Researcher: The surface this binder covers is a largely helical patch of histidines, alanines and a few charged side chains. It belongs to a Gluconacetobacter protein known as "protein required for attachment to host cells", and the design is an 83-residue minibinder.

Target: MTTIDPVTYVVADAHTARLLRHEGPALHTIRHIAATERFAITIAETLNHGVTDGTISRFVLAAPGHLLHAIRAELTAAAQDRLILAEPKELAHLPDHELIDHFDIPATGWP

Starting binder: SEEEERALRAFRHGQKALEEAKEKVRNAEPSKRKEIAREEYDDLLMFLKEVVEDNKGVDSEEVKELAEKVFEQLNEWYKSVVN

Structure prediction before any mutation:
């Protein structure tokens, strides 16, 4: 078991967003982010607050490209420093057990 | 104002994202550059249009000037890649 801060995975589209972490060989949803009119801001604020209060350490984003831009535009410098990778991939419709195969996770783990 | 500052940050992100797109295209295989540029252009254009719509109520000359600049920079870059 690594003692390194866990990586949080964020998958989002226009209607849904959730945060996941490793559980055994797969990812498991730990939080849903409720859809709002200004959804990218809501997602970014969730990440900003989590980085500030220590509940989110390093994280990966997967979302449509324009949504990624919108989220990144609202991240604090501290959250930006914790973003490992932003992928323009639409994965939010997939169930938890299918998600891990869609991330190109380095054999040595994330940096 | 907070609304003005948020709008400025969004358009400045657009400028940063454009520089990232330029570098991505520059590093791509020549045969894929136009395809990658089109994808980056479409994503950025959609994002920037959303920023304009979200900030229509912000009455700021600085915001308007930056927005016009970013759209011009995006369009001029895309033209240079596809022509």
């Amino acid at each position: 078991m690594t003692t390194i801060d866990p990586v949080t995975y964020v998958v989002a589209d226009a209607h849904t967003a959730r945060l996941l972490r490793h559980e055994g060989p797969a990812l498991h949803t730990i939080r849903h982010i409720a859809a709002t009119e200004r959804f990218a801001i809501t997602i970014a604020e969730t990440l900003n607050h989590g980085v500030t209060d220590g509940t989110i350490s390093r994280f990966v984003l997967a979302a449509p490209g324009h949504l990624l831009h919108a989220i990144r535009a609202e991240l604090t410098a501290a959250a930006q420093d914790r973003l490992i990778l932003a992928e323009p991939k639409e994965l939010a419709h997939l169930p938890d057990h299918e998600l891990i195969d869609h991330f190109d996770i380095p054999a040595t783990g994330w940096p | 104002s907070e609304e003005e500052e948020r709008a400025l940050r969004a358009f400045r992100h657009g400028q940063k994202a454009l520089e990232e797109a330029k570098e991505k295209v520059r590093n791509a295989e020549p045969s894929k550059r136009k395809e990658i540029a089109r994808e980056e252009y479409d994503d950025l254009l959609m994002f920037l249009k959303e920023v304009v719509e979200d900030n229509k109520g912000v009455d700021s000359e600085e915001v308007k000037e930056l927005a016009e600049k970013v759209f011009e920079q995006l369009n001029e870059w895309y033209k240079s890649v596809v022509n």

How do they meet?

Modeller: The binder's first helix lays His13 against target His69, Arg72 and Ala73, while Glu20 pairs with that arginine. Its second helix sets Asp43, Leu44, Met46 and Phe47 along the target from Gly65 to Ala73. All structures and mutation effects here come from prediction, not measurement.

Researcher: Each trial mutates the baseline, the best binder so far. The first changes Glu23 to Lys and Phe47 to Tyr. Glu23 has no stable target contact, while Phe47 rests on target His66, His69, Ala70 and Ala73. What happens?

Modeller: The calculation strongly disfavors the pair and finds no reliable binding pose, so the starting design stays. The charge reversal, the added hydroxyl or their combination could be responsible.

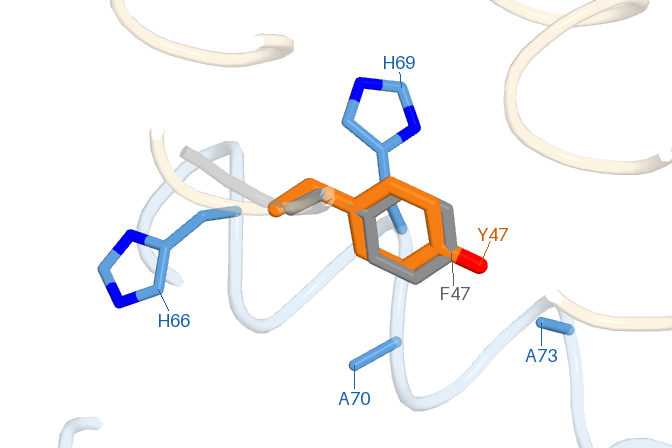
Phe47 to Tyr with target His66, His69, Ala70 and Ala73; the old side chain is gray, the new one orange and target residues blue. The close-ups each come from a single predicted structure, whose polar contacts are dashed; the description keeps to bonds found in a majority of the models.

Researcher: What about Arg6 to Met, Ala10 to Glu, Glu20 to Lys and Asp54 to Ser? Arg6 lies near target Arg38, and Ala10 grazes target Ala73. Glu20 and Asp54 form salt bridges with target Arg72 and Arg38, respectively.

Modeller: This set is heavily disfavored, and its placement is uncertain. Removing both acidic partners of the target's arginines is a plausible cost, as is crowding at position 10.

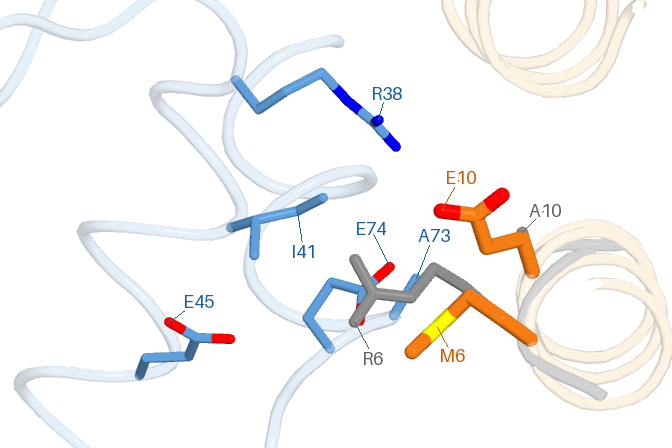
Arg6 to Met and Ala10 to Glu, with target Arg38, Ala73 and Glu74.

Researcher: Take His13 to Tyr with Asp42 to Asn. Besides its packing, His13 hydrogen bonds to the side chain and backbone of target His69. Asp42 has no lasting target contact.

Modeller: The calculation favors this, and both mutations enter the baseline. Tyr13 hydrogen bonds to target His69 and lies against His69, Arg72 and Ala73. Asn42 stays out of contact, so the larger ring covering this patch is the likelier cause, though neither mutation is tested alone.

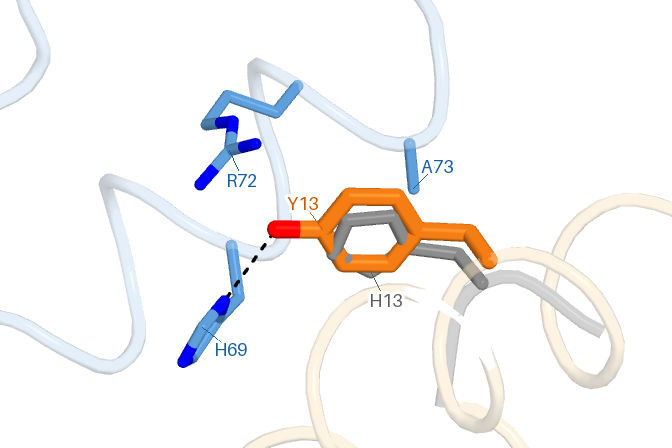
His13 to Tyr, with target His69, Arg72 and Ala73.

Researcher: Next come Tyr13 to Gln, Asn42 to Asp, Leu45 to Ile and Met46 to Ile. Only Tyr13, around target His69, and Met46, on target His66, make steady contact.

Modeller: They are strongly disfavored, leaving no dependable pose. Glutamine lacks the ring, and isoleucines, which branch near the backbone, may suit the second helix less well.

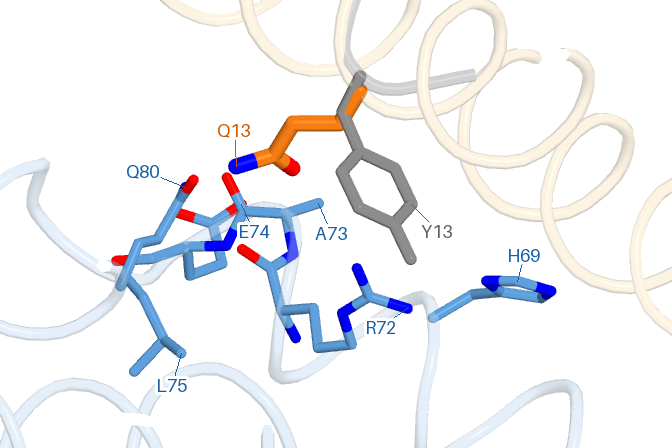
Tyr13 to Gln, with target His69, Arg72 and Ala73.

Researcher: And Tyr13 to Arg, Glu20 to Asp, Met46 to Pro and Phe47 to Asn? Together the old residues cover target His66, His69, Ala70, Arg72 and Ala73.

Modeller: The calculation disfavors that by a wide margin and cannot place the binder with confidence. Both rings disappear and proline tends to break helices, so several explanations are possible.

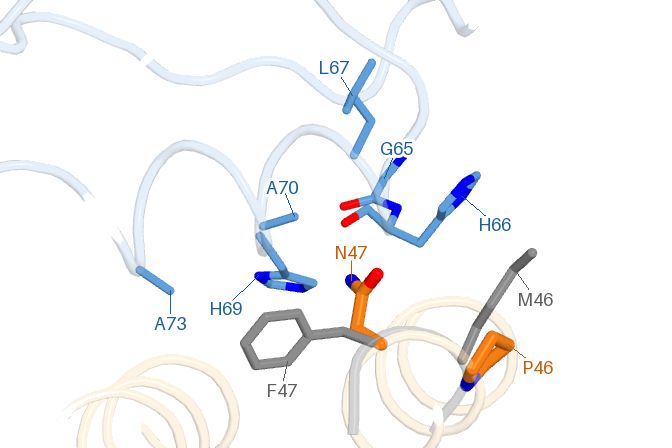
Phe47 to Asn and Met46 to Pro, with target His66, His69, Ala70 and Ala73.

Researcher: Consider Ala17 to Met, Glu20 to Arg, Met46 to Leu and Phe47 to Leu. Ala17 brushes target His69, Glu20 pairs with target Arg72, and the other two span target His66 to Ala73.

Modeller: The variant is sharply disfavored, with no trustworthy pose. Arg20 may repel target Arg72, and the leucines, though hydrophobic, may not reproduce the shapes they replace.

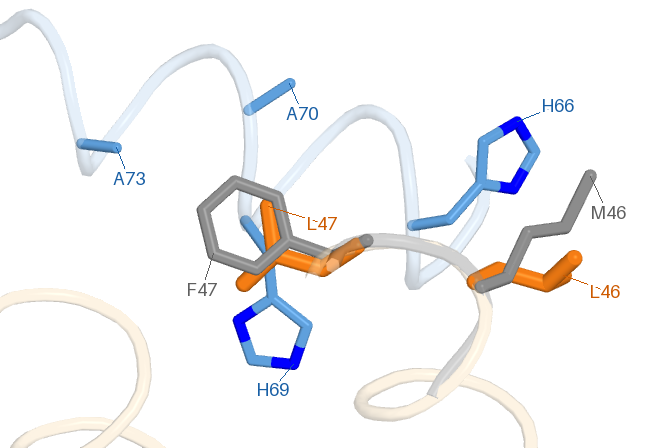
Phe47 to Leu and Met46 to Leu, with target His66, His69, Ala70 and Ala73.

Researcher: How about Tyr13 to Gly, Lys49 to Phe, Lys56 to Ala and Lys79 to Glu? Only Tyr13 consistently touches the target, at His69, Arg72 and Ala73.

Modeller: It is strongly disfavored, and the docking is unresolved. Glycine is the natural suspect, since it removes the side chain and loosens helices, but the others may contribute.

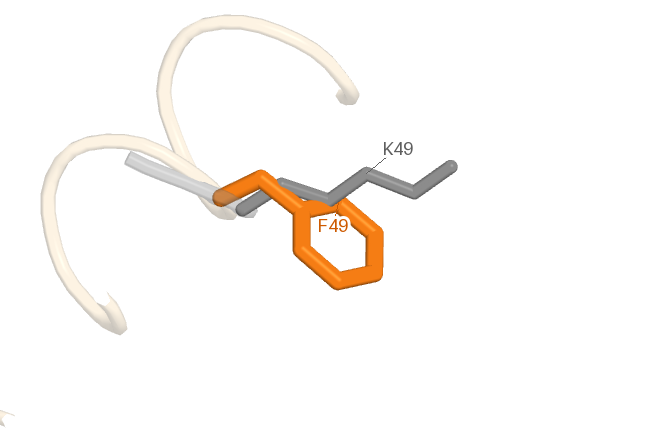
Lys49 to Phe, with no target residue near enough to draw.

Researcher: Suppose Tyr13 goes to Glu and Phe47 to Tyr. Both old rings lean on target His69 and Ala73.

Modeller: The calculation heavily disfavors the combination and offers no reliable contacts. Trading the ring at 13 for a flexible acid could explain that, so this says little about Tyr47 itself.

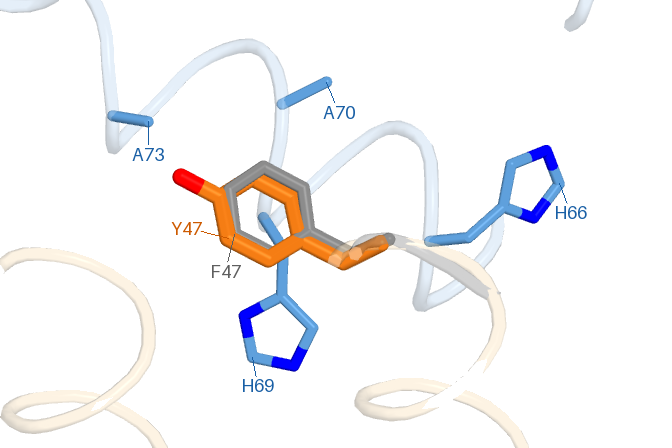
Phe47 to Tyr, with target His66, His69, Ala70 and Ala73.

Researcher: Another trial has Tyr13 to Phe, Asp43 to Phe, Leu44 to Ile and Phe47 to Arg. Asp43 sits against target Gly65, and the rest surround target His69.

Modeller: These are disfavored by a large margin, without a settled pose. Position 13 loses its hydroxyl, 43 gains bulk, and 47 brings charge toward the target's alanines. Any of these might spoil the fit.

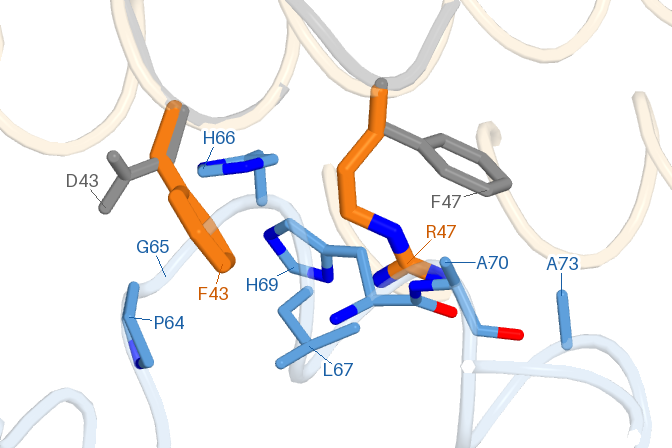
Phe47 to Arg and Asp43 to Phe, with target Gly65, His69, Ala70 and Ala73.

Researcher: What of Arg6 to Gln with Leu44 to Ala? Arg6 is near the like-charged target Arg38, and Leu44 presses on target His69.

Modeller: The pair is strongly disfavored, and the binder's position is unclear. Glutamine should ease the repulsion, so I suspect the packing lost when Leu44 shrinks.

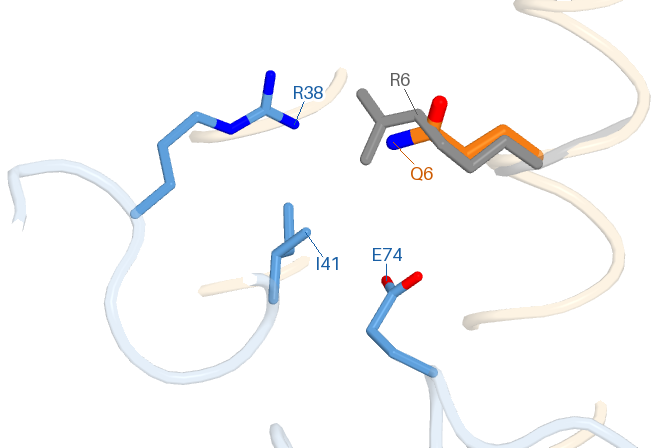
Arg6 to Gln, with target Arg38, Ile41 and Glu74.

Researcher: Now Arg6 to His, Phe47 to Tyr, Val70 to Ala and Phe71 to Ile. Arg6 neighbors target Arg38, and Phe47 covers target His69, Ala70 and Ala73. Binder Val70 and Phe71, in the third helix, have no steady target partners.

Modeller: This is favored by the calculation, and all four join the baseline. His6 touches and hydrogen bonds to target Glu74, Tyr47 keeps the old ring's contacts, and Tyr13 gains a hydrogen bond to target Arg72. The third-helix pair remains out of contact. Replacing a repulsion with a hydrogen bond probably helps, but no mutation is isolated. Tyr47, present in two disfavored variants, is evidently acceptable in this setting.

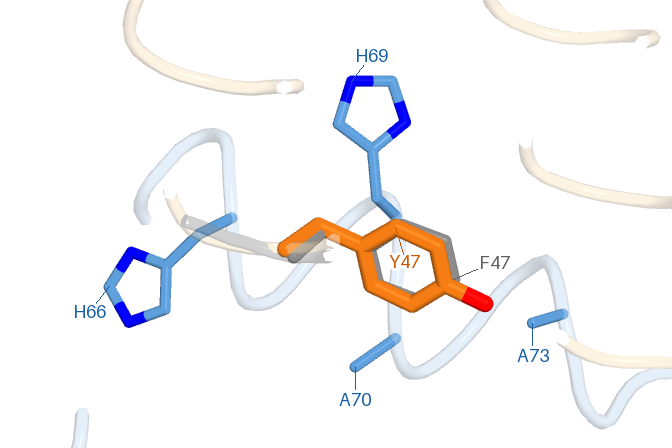
Phe47 to Tyr, with target His66, His69, Ala70 and Ala73.

Researcher: What do Glu19 to Gln, in the first helix, and Glu29 to Pro, in a loop, do? Neither glutamate holds a target contact.

Modeller: The calculation is essentially indifferent, so the baseline stands. The replacements also make no stable contact, which probably explains it.

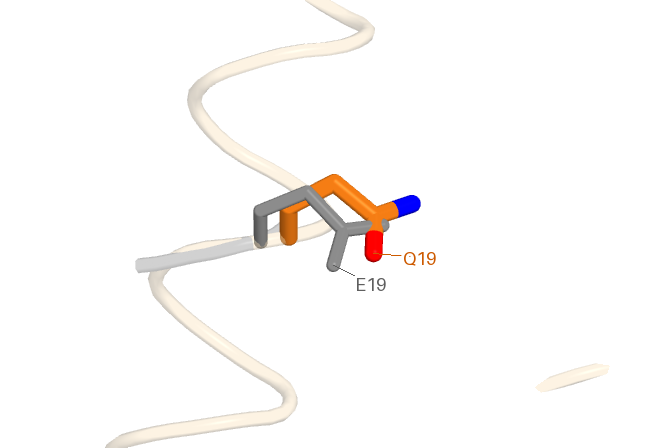
Glu19 to Gln, with no target residue near enough to draw.

Researcher: And Lys16 to Arg with Glu29 to Pro? Lys16 just reaches target Gln80.

Modeller: That comes out about level, and neither is kept. Arg16 and Pro29 have no lasting target partners, suggesting that the lysine's light touch matters little.

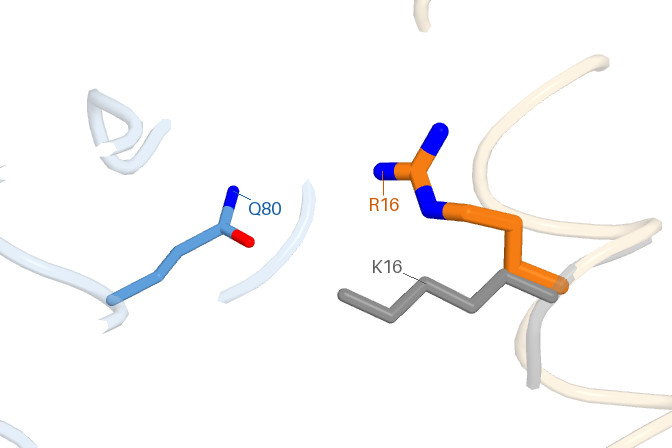
Lys16 to Arg, with target Gln80.

Researcher: Then Tyr13 to Ile and Tyr47 to Trp. Tyr13 hydrogen bonds to target His69 and Arg72, while Tyr47 lies over target His69, Ala70 and Ala73.

Modeller: The calculation strongly disfavors them, and no convincing pose emerges. Isoleucine's side chain cannot make those hydrogen bonds, and tryptophan may be too bulky.

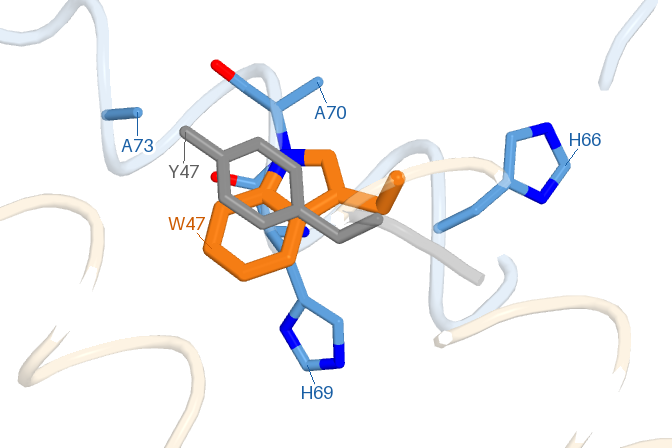
Tyr47 to Trp, with target His66, His69, Ala70 and Ala73.

Researcher: How do Tyr13 to Ala, Lys16 to Leu, Tyr47 to Thr and Glu50 to Gln fare? Both tyrosines meet target His69, while Lys16 and Glu50 skim target Gln80 and His66, respectively.

Modeller: They are heavily disfavored, with the arrangement left uncertain. Alanine and threonine are probably too small to cover what the rings cover.

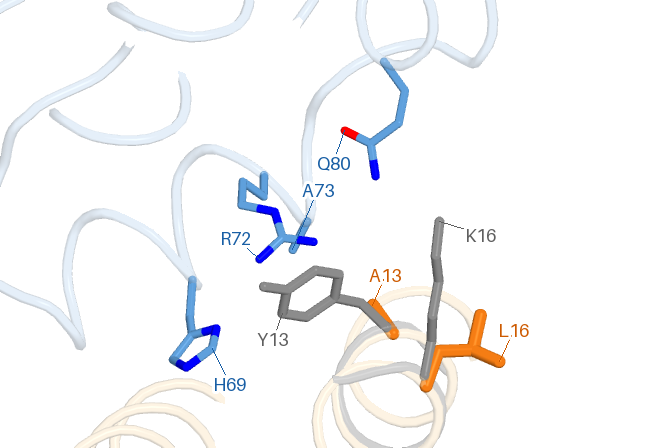
Tyr13 to Ala and Lys16 to Leu, with target His69, Arg72, Ala73 and Gln80.

Researcher: Take Glu20 to Lys with Glu50 to Gln. Glu20 forms the salt bridge to target Arg72, and Glu50 lightly contacts target His66.

Modeller: The calculation disfavors this sharply. Neither new residue keeps a stable target contact, and Tyr13 loses its hydrogen bond to target Arg72. I infer that Glu20 both attracts that arginine and positions it for the tyrosine, although neutralizing Glu50 may also cost something.

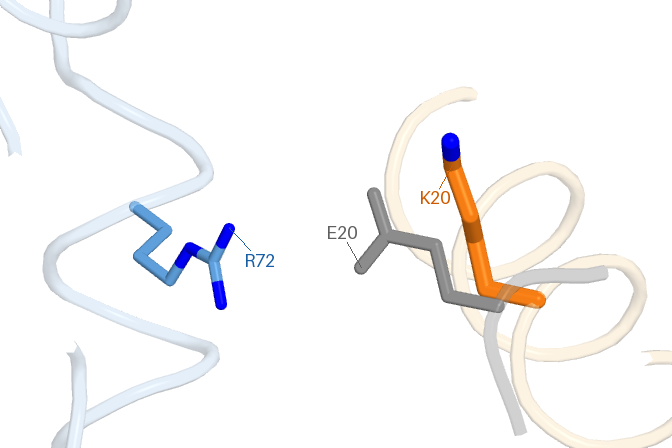
Glu20 to Lys, with target Arg72.

Researcher: What about Tyr47 to Ile and Glu50 to Ala? The ring rests on target His69, Ala70 and Ala73, and the acid grazes target His66.

Modeller: That variant is strongly disfavored and lacks a reliable pose. A branched side chain may substitute poorly for a flat ring over the alanines, though again Glu50 changes too.

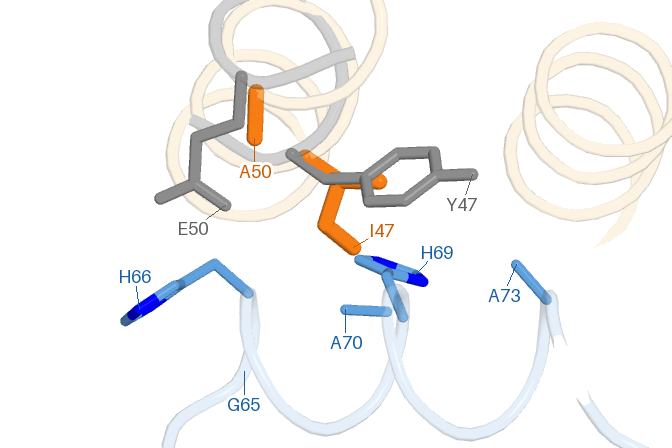
Tyr47 to Ile and Glu50 to Ala, with target His66, His69, Ala70 and Ala73.

Researcher: Consider Tyr13 to Arg, Glu20 to Arg, Leu44 to Asp and Glu50 to Pro. Between them, the old residues touch target His66, His69, Arg72 and Ala73.

Modeller: By a wide margin, the calculation disfavors them, and it settles on no clear placement. The arginines may repel target Arg72, aspartate removes hydrophobic surface, and proline may distort the second helix.

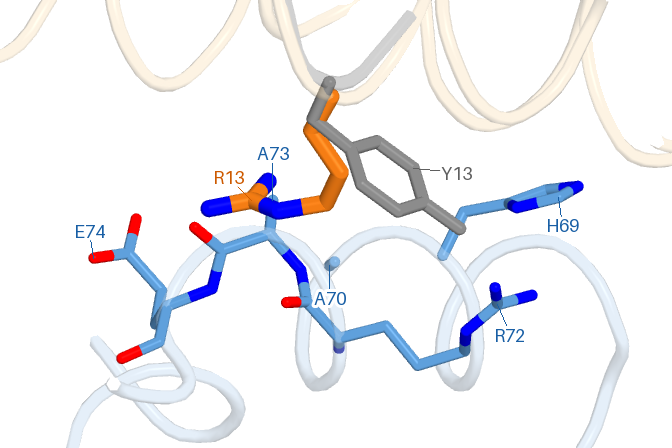
Tyr13 to Arg, with target His69, Arg72 and Ala73.

Researcher: And Tyr13 to Trp with Leu44 to Arg? Both old residues sit against target His69, and Tyr13 hydrogen bonds to it and to target Arg72.

Modeller: The pair is heavily disfavored, with no dependable contacts to inspect. Tryptophan is aromatic but lacks the hydroxyl, and arginine puts charge where leucine packs. Either could account for it.

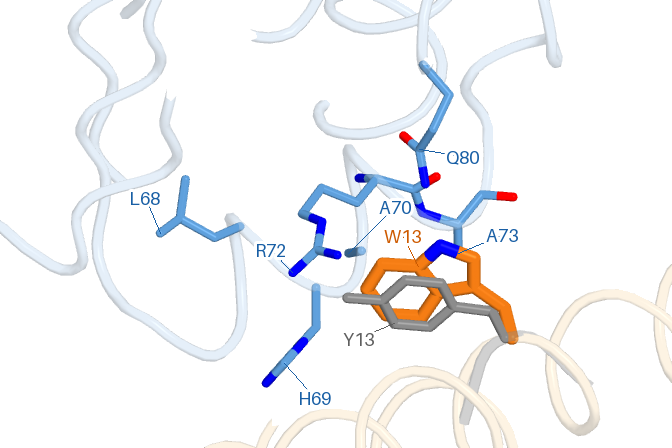
Tyr13 to Trp, with target His69, Arg72 and Ala73.

Researcher: Which design is best overall?

Modeller: The baseline carrying Arg6 to His, His13 to Tyr, Asp42 to Asn, Phe47 to Tyr, Val70 to Ala and Phe71 to Ile. The calculation strongly favors it over the start and predicts its interface confidently.

Final binder: SEEEEHALRAFRYGQKALEEAKEKVRNAEPSKRKEIAREEYNDLLMYLKEVVEDNKGVDSEEVKELAEKAIEQLNEWYKSVVN

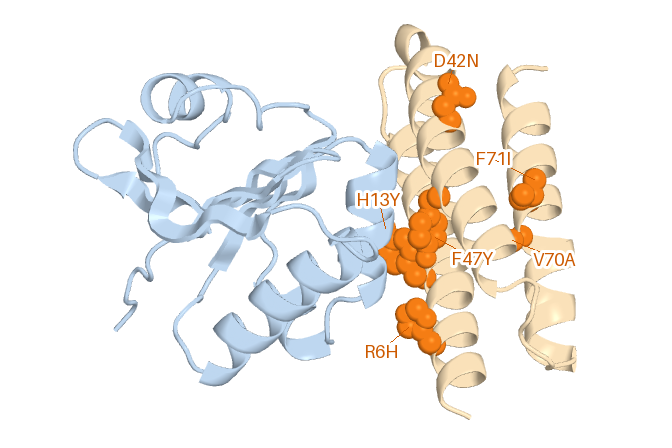
The final complex, with the target pale blue, the binder pale orange and side chains that differ from the start as orange spheres.

Researcher: So what does this target want from a binder?

Modeller: The predictions favor two aromatic rings around target His69 and Ala73. At binder position 13 they favor tyrosine, which combines packing with hydrogen bonds to target His69 and Arg72. At 47, phenylalanine or, in a suitable context, tyrosine covers the target's alanines. They also favor Glu20 opposite target Arg72, hydrophobic Leu44 and Met46 on target His69 and His66, and Asp43 beside target Gly65. His6 adds a modelled hydrogen bond to target Glu74.

The predictions argue against positive charge at 20, loss of either ring, a small or charged residue at 44, and proline in the second helix. Binder positions 16, 19 and 29 appear more tolerant. Because every trial combines mutations, these preferences remain inferences about predicted binding.